# Minibinder replacements against a HutD/Ves family protein

The target is a HutD/Ves family protein from Sphingomonadaceae, or possibly one domain of it.

Target sequence: MSGFTLLRAADRCPQPWKNGGGITSDVLVHPPGADMESFDWRISLAEVGQQGPFSAFPGVDRILTVIEGTLELEIDGARCRIDHGSPPHPFSGDASAYGWPGDGLVRDVNVMVRRAAGRAAVAREAVAARAVLDVAPQTVLVVMALDALSASVAGEDLALQPLDALLMPEPGTLHLQAPGTARFLSVRLMAAETGKAS

Starting binder sequence: MADDDDDDAFEVIGPKDGELRVILPEEGQPSFTRRNAEIFDETLEELDGNPSLKEDFIAIMEEFAPDFMRAYRRRR

The predicted pose of the binder on its target:
Amino acid sequence: MSGFTLLRAADRCPQPWKNGGGITSDVLVHPPGADMESFDWRISLAEVGQQGPFSAFPGVDRILTVIEGTLELEIDGARCRIDHGSPPHPFSGDASAYGWPGDGLVRDVNVMVRRAAGRAAVAREAVAARAVLDVAPQTVLVVMALDALSASVAGEDLALQPLDALLMPEPGTLHLQAPGTARFLSVRLMAAETGKAS
Amino acid sequence: MADDDDDDAFEVIGPKDGELRVILPEEGQPSFTRRNAEIFDETLEELDGNPSLKEDFIAIMEEFAPDFMRAYRRRR
Repeated sequence: MSGFTLLRAADRCPQPWKNGGGITSDVLVHPPGADMESFDWRISLAEVGQQGPFSAFPGVDRILTVIEGTLELEIDGARCRIDHGSPPHPFSGDASAYGWPGDGLVRDVNVMVRRAAGRAAVAREAVAARAVLDVAPQTVLVVMALDALSASVAGEDLALQPLDALLMPEPGTLHLQAPGTARFLSVRLMAAETGKAS
Repeated sequence: MADDDDDDAFEVIGPKDGELRVILPEEGQPSFTRRNAEIFDETLEELDGNPSLKEDFIAIMEEFAPDFMRAYRRRR
């Protein structure tokens, strides 16, 4: 394992929703090749064009981060509005959820983790000049660029365009550089520790 | 309730050795509180020797926390 995988936006395969109200592309599916019933975790990028229900995913925890536009959500009767300045928004895949996009394009990043498989944390971050991120033991890091930035990992220098992501599945050090400032999302995935207490 | 304000505080890693990273709190934009103003002021002070990085920090905060910056600027 080379210590990282570059997940280019240009390599994704956008898929229209069954109801025609949007488009989704997979950013990361774990384990590789898993389908909607077998994934442990999944990161997707979506464009929301019309109001509609969100698919239910029993036993899955979700974190929805709007990166462009405004989305109004109703989750089990509770309404909230999230936009590109709002924090990542966690909710249960068991919940009844409905969304209304605002005017213009709405784009979001959706992190899904099967509850039995683990948990995730998502943060909005920014770097000026440079930063160092260390990947802790038993943690998978994914960094998604929201602005262009450079990364150095395992002796390799990489250019990340907006919406490119970098997967670090093992502990290591990631160096980020920006020609000024750059925003990014960090996603940390931690496997469930069933049986570890003994 | 000062000990629960951690969910509202933004985080700065750095500024040392030309490094600067800003992390938004889990509860949205940082609000204009004594703690957040202290974090902001301390960060600016540590950046006094690096005007370019200080400008970058301010630009990040204008983008990430415009309401905080507006309230901060209105303080007299």

All structures and outcomes here are computed predictions, not laboratory measurements.

## Glu19→Gly and Ile60→Pro

Problem. How does the starting binder, our first baseline, respond to Glu19→Gly in a loop and Ile60→Pro in helix 2?

Solution. Predicted binding is much weaker, with no reliable placement on the target. In the baseline, Glu19 lies against target Arg130 and Ala131 and hydrogen-bonds to the Val132 backbone, while Ile60 rests on target Ala126 and Thr181. Glycine removes a side chain and proline disrupts helices, so either could be responsible.

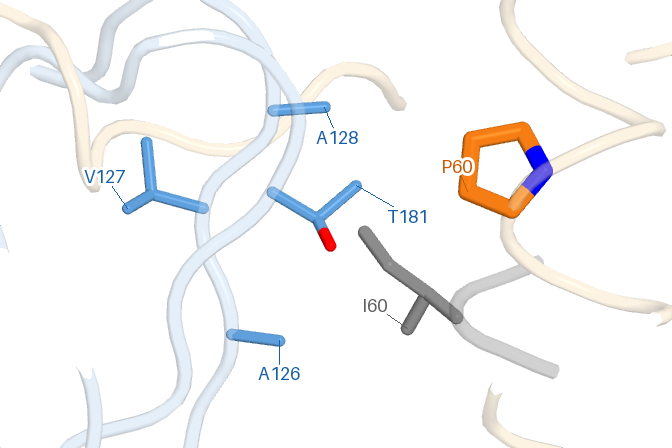
Ile60→Pro near target Ala126 and Thr181, with the old side chain gray, the new one orange and target residues blue. Throughout, dashed lines are the polar contacts of just the one model drawn; the discussion ignores those that don't recur across predictions.

## Ile23→Leu and Glu63→Lys

Problem. What follows from Ile23→Leu in strand 2 with Glu63→Lys in helix 2?

Solution. The modelled interaction gets far weaker, and its geometry is uncertain. Binder Ile23 ordinarily touches target Glu125, and binder Glu63 forms a salt bridge with target Arg183. Leucine favors strands less than isoleucine, and lysine cannot keep that bridge, but their effects are not separated.

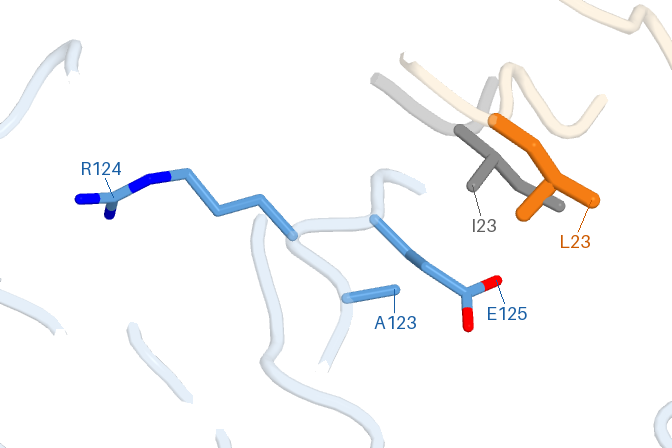
Ile23→Leu beside target Ala123, Arg124 and Glu125.

## Phe64→Met

Problem. What does Phe64→Met do in helix 2?

Solution. Predicted binding is stronger, and this candidate becomes the baseline. Methionine meets the same target residues as the ring: Arg124, Glu125, Ala126 and Arg183. Its flexible chain may fit them more comfortably. Binder Arg21 also gains a hydrogen bond to the target's Val132 backbone.

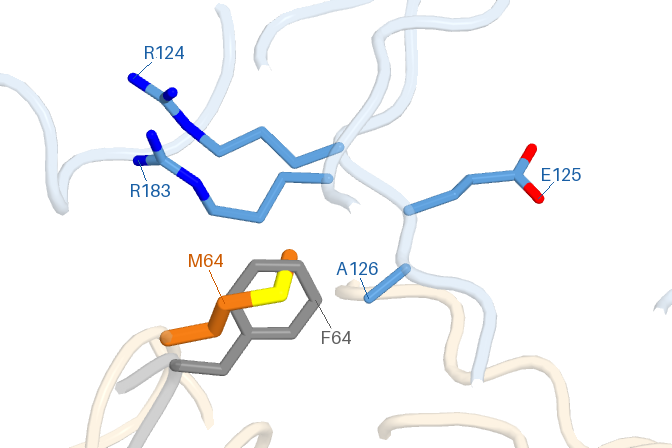
Phe64→Met with target Arg124, Glu125, Ala126 and Arg183.

## Arg21→Asn and Ile23→Met

Problem. How does strand 2 take Arg21→Asn together with Ile23→Met?

Solution. The pair is predicted to impair binding severely, leaving no dependable arrangement. In the baseline, Arg21 forms a salt bridge with target Glu125, lies across Ala131 and Leu133, and bonds to the Val132 backbone. Short, neutral asparagine probably cannot do all this, though replacing Ile23 beside target Glu125 may also matter.

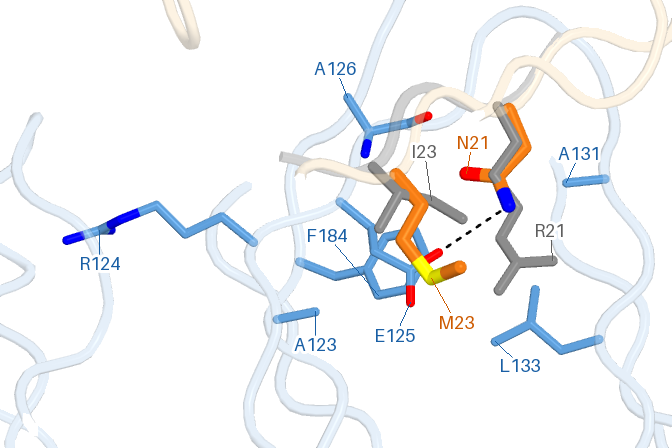
Arg21→Asn and Ile23→Met near target Glu125, Ala131 and Leu133.

## Glu19→Asp

Problem. What happens when Glu19→Asp shortens a loop side chain?

Solution. Predicted binding is reduced. Aspartate still touches target Arg130 and gains a salt bridge to it, but loses the Ala131 contact and the hydrogen bond to the Val132 backbone. The new charge pair apparently does not make up for the shorter reach.

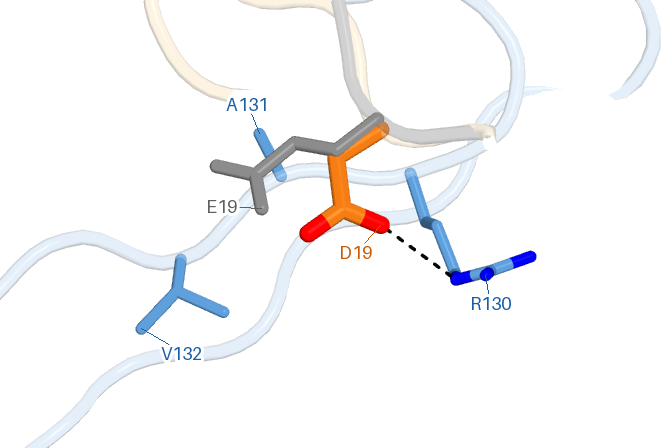
Glu19→Asp with target Arg130, Ala131 and Val132.

## Ile23→Met and Asp56→Phe

Problem. How does a candidate with Ile23→Met in strand 2 and Asp56→Phe in helix 2 compare?

Solution. Predicted binding is far weaker, and the binder has no well-defined position. Its Asp56 sits against target Ala128 and Thr181 in the baseline, where a bulky ring might not fit. Methionine could instead disturb the contact with target Glu125, so the cause stays open.

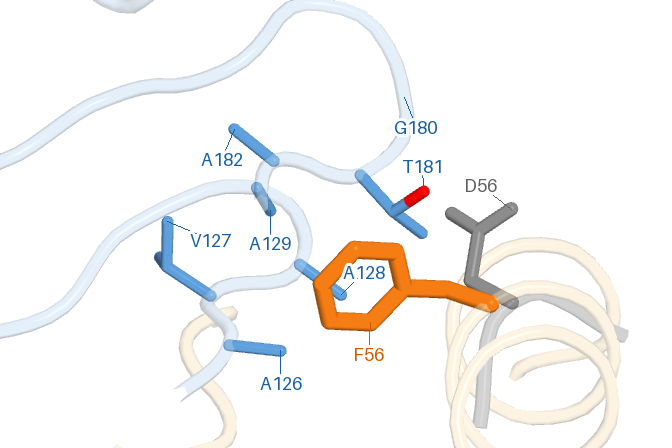
Asp56→Phe near target Ala128, Gly180 and Thr181.

## Arg21→Glu

Problem. What is the effect of reversing a strand 2 charge with Arg21→Glu?

Solution. This replacement alone is predicted to impair binding greatly, and no trustworthy complex emerges. Glutamate would face target Glu125 with a like charge, probably turning attraction into repulsion. Any attraction to nearby target Arg188 seems insufficient to compensate.

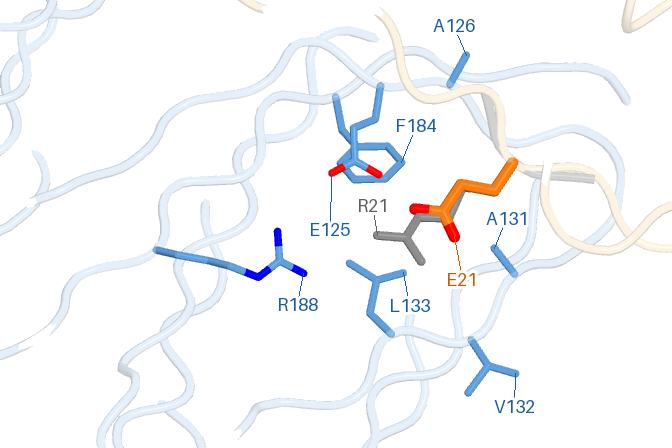
Arg21→Glu near target Glu125, Val132 and Arg188.

## Arg21→Met

Problem. What about Arg21→Met, which puts a long, neutral side chain there?

Solution. The modelled interaction again gets much weaker, with no settled placement. Methionine could plausibly cover target Ala131 and Leu133, but it can neither form a salt bridge with Glu125 nor donate a side-chain hydrogen bond to Val132. Arginine's charged tip therefore appears important, despite lying near target Arg188.

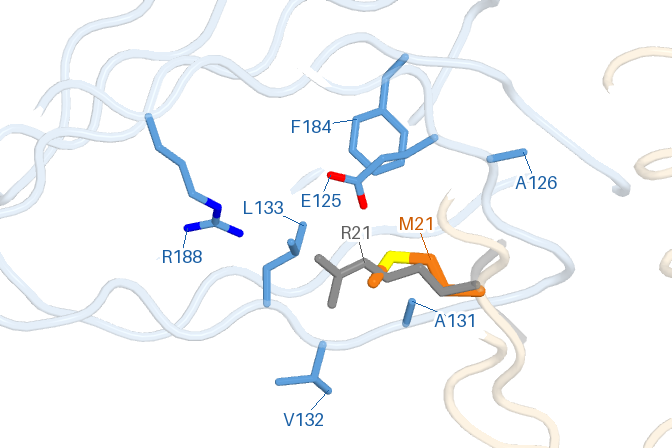
Arg21→Met near target Glu125, Ala131 and Leu133.

## Leu20→Tyr, Arg21→Tyr and Val22→Leu

Problem. How does strand 2 respond to Leu20→Tyr, Arg21→Tyr and Val22→Leu?

Solution. Predicted binding is sharply reduced, and the docking is unreliable. The baseline pairs backbone to backbone here, Leu20 with target Ala128 and Arg130, and Val22 with target Ala126. Larger side chains might disturb that pairing, but losing Arg21 could be explanation enough.

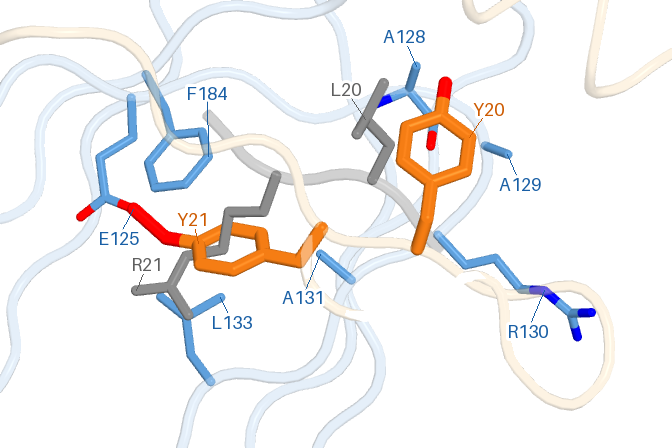
Leu20→Tyr and Arg21→Tyr near target Glu125, Ala128 and Arg130.

## Glu27→Tyr and Glu63→Phe

Problem. What comes of Glu27→Tyr in a loop and Glu63→Phe in helix 2?

Solution. Predicted binding is weaker. Binder position 27 only grazes target Pro87 with either side chain. Phe63 leans on target Arg183 but gives up glutamate's salt bridge, which is the likelier, though unisolated, cause.

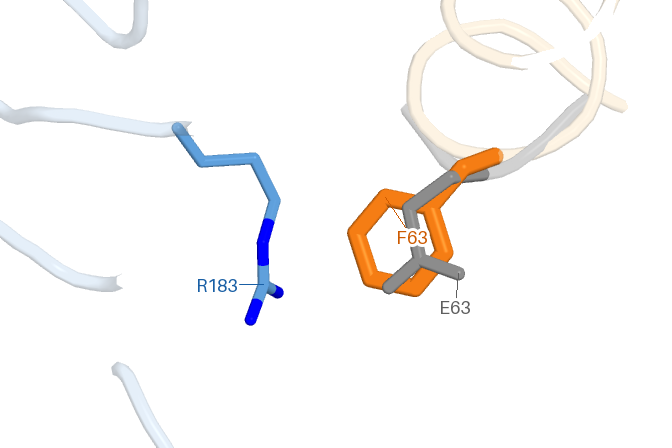
Glu63→Phe beside target Arg183.

## Gly18→Pro, Glu19→Asp and Val22→Phe

Problem. How do the loop replacements Gly18→Pro and Glu19→Asp fare alongside Val22→Phe in strand 2?

Solution. The modelled interaction gets far weaker, with no convincing bound arrangement. Asp19 alone costs less, so the other replacements probably contribute. Proline could constrain the loop where Gly18 skims target residues 128 to 130, and phenylalanine could crowd the pairing with target Ala126.

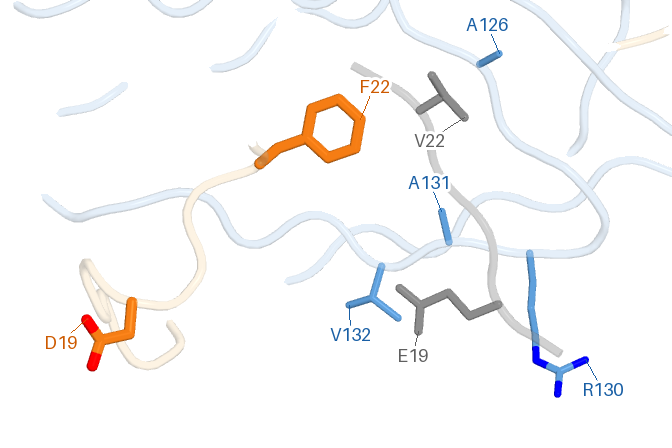
Val22→Phe and Glu19→Asp near target Ala126, Arg130 and Val132.

## Leu24→Ala

Problem. What does Leu24→Ala do just past strand 2?

Solution. It is predicted to impair binding heavily, leaving the binder's position uncertain. Leu24 shares a backbone hydrogen bond with target Arg124 and also nestles against that residue. Alanine could still make the backbone bond, so the missing side-chain bulk probably accounts for the loss.

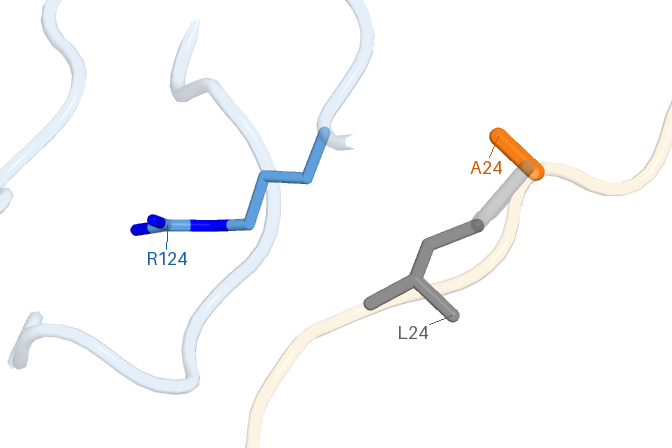
Leu24→Ala beside target Arg124.

## Arg21→Tyr and Ile60→Leu

Problem. What results from Arg21→Tyr in strand 2 with Ile60→Leu in helix 2?

Solution. Predicted binding is much weaker, and no placement is reliable. Tyrosine cannot supply the salt bridge to target Glu125, consistent with the other losses at binder position 21. Whether Leu60 suits target Ala126 and Thr181 remains unknown.

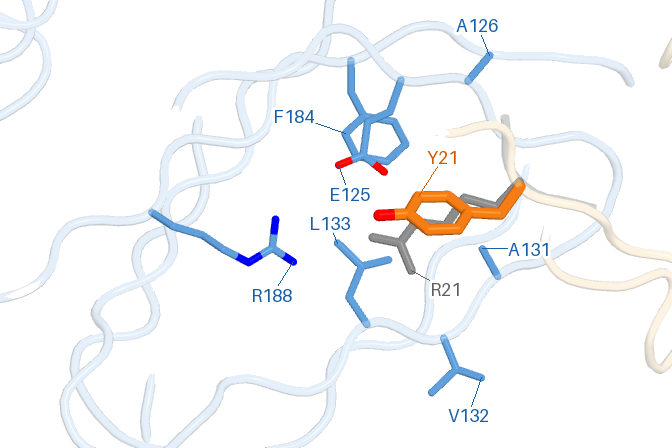
Arg21→Tyr near target Glu125, Ala131 and Leu133.

## Glu26→Phe

Problem. How does the loop replacement Glu26→Phe affect the design?

Solution. Predicted binding is reduced. Glutamate only brushes target Pro87, Pro88, Ala121 and Val122, whereas phenylalanine settles against Val122 and Ala123. The contacts do not explain the decline, and added packing is evidently no guarantee of a gain.

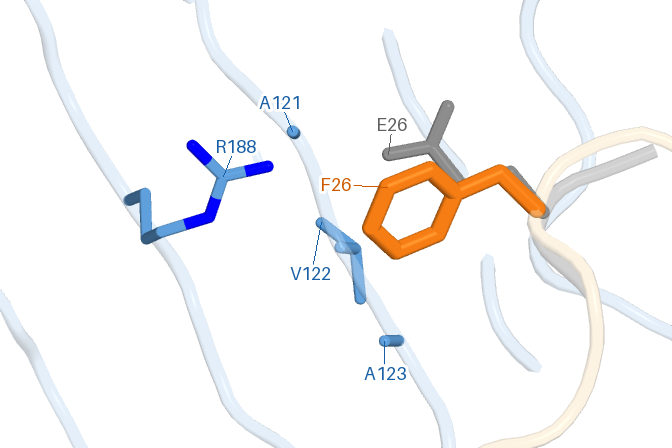
Glu26→Phe near target Ala121, Val122 and Ala123.

## Met64→Asn

Problem. What happens with Met64→Asn in helix 2?

Solution. The modelled interaction gets much weaker, and the complex is poorly defined. Methionine, like phenylalanine before it, covers target Arg124, Glu125, Ala126 and Arg183. Although three of these are charged, their carbon chains offer nonpolar surface, which short, polar asparagine probably covers poorly.

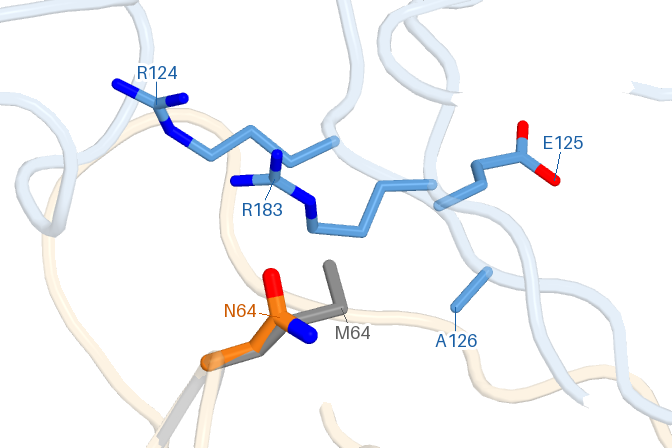
Met64→Asn near target Arg124, Glu125, Ala126 and Arg183.

## Glu26→Asp and Ile60→Val

Problem. How do two shortenings, Glu26→Asp in a loop and Ile60→Val in helix 2, work out?

Solution. Predicted binding is weaker. Asp26 stays at the fringe of the interface, and Val60 still meets target Ala126 and Thr181. Binder Asp56, however, trades target Ala128 for Gly180. This may reflect a small helix shift, but neither replacement is isolated.

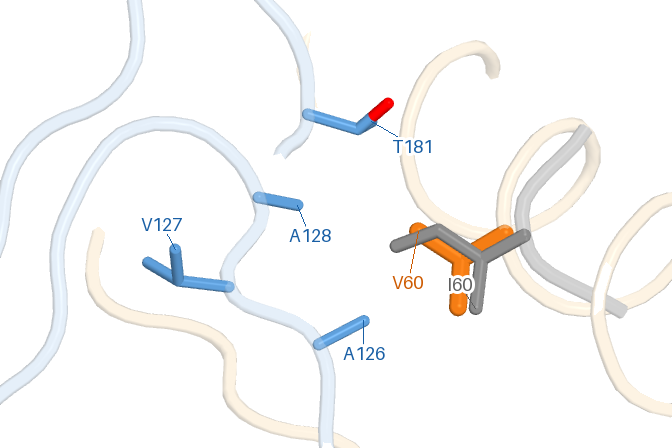
Ile60→Val with target Ala126, Ala128 and Thr181.

## Pro15→Ala, Ala59→Glu and Glu63→Arg

Problem. What follows from Pro15→Ala in a loop, with Ala59→Glu and Glu63→Arg in helix 2?

Solution. Predicted binding is improved, and all three enter the baseline. Position 15 makes no lasting target contact before or after. Glu59 adds a hydrogen bond to target Thr181 where alanine had no steady partner. Arg63 exchanges the salt bridge to target Arg183 for one to Asp147, and lies against Arg183 despite their like charges. Both new polar links may help. They also caution against blaming positive charge alone for the earlier Lys63 candidate.

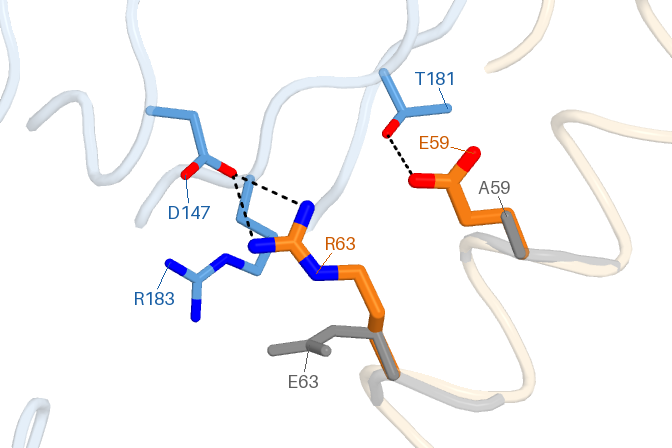
Glu63→Arg and Ala59→Glu with target Asp147, Thr181 and Arg183.

## Leu24→Met and Glu27→Thr

Problem. How does the binder respond to the loop replacements Leu24→Met and Glu27→Thr?

Solution. The pair is predicted to improve binding and joins the baseline. Met24 keeps both the backbone bond and the packing with target Arg124, while Thr27, like glutamate, only skims target Pro87. Binder Met64 loses contact with target Ala126. These contacts neither explain the gain nor assign it to one replacement.

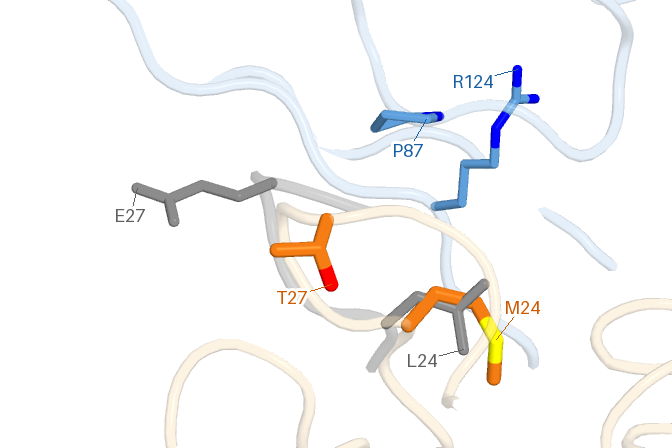
Leu24→Met and Glu27→Thr near target Pro87 and Arg124.

## The resulting design

The last candidate is the best overall, carrying Pro15→Ala, Leu24→Met, Glu27→Thr, Ala59→Glu, Glu63→Arg and Phe64→Met. Its predicted binding is far stronger than the starting binder's, and its interface is modelled with confidence.

Final binder sequence: MADDDDDDAFEVIGAKDGELRVIMPETGQPSFTRRNAEIFDETLEELDGNPSLKEDFIEIMERMAPDFMRAYRRRR

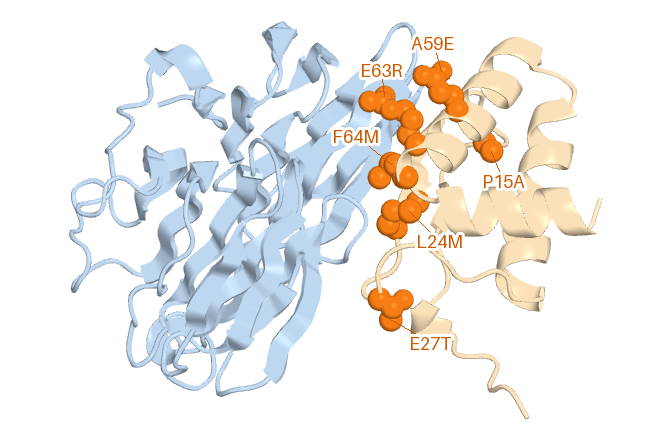
The final complex, with the target pale blue, the binder pale orange and side chains that differ from the start as orange spheres.

## What this target wants

The predictions favor a binder strand paired with the target's stretch from Arg124 to Arg130, through the backbones of binder Leu20, Val22 and Met24. Arg21 is the clearest side-chain preference, offering a positive tip to target Glu125 and length across Ala131 and Leu133. Position 24 favors a sizeable nonpolar residue against target Arg124, and position 19 favors glutamate over aspartate.

On binder helix 2, Leu53, Asp56 and Ile60 cover the patch formed by target Ala126, Ala128 and Thr181. Position 64 favors a large nonpolar side chain, with methionine ahead of phenylalanine. Glu59 and Arg63, tested only as part of one group, supply polar links to target Thr181 and Asp147.

The predictions argue against replacing Arg21, shrinking position 24 to alanine, or putting asparagine at 64 or phenylalanine at 26. Replacements at binder positions 20, 22, 23, 56 and 60 appear only in unfavorable combinations, so keeping those residues is prudent, though their individual tolerance is unknown.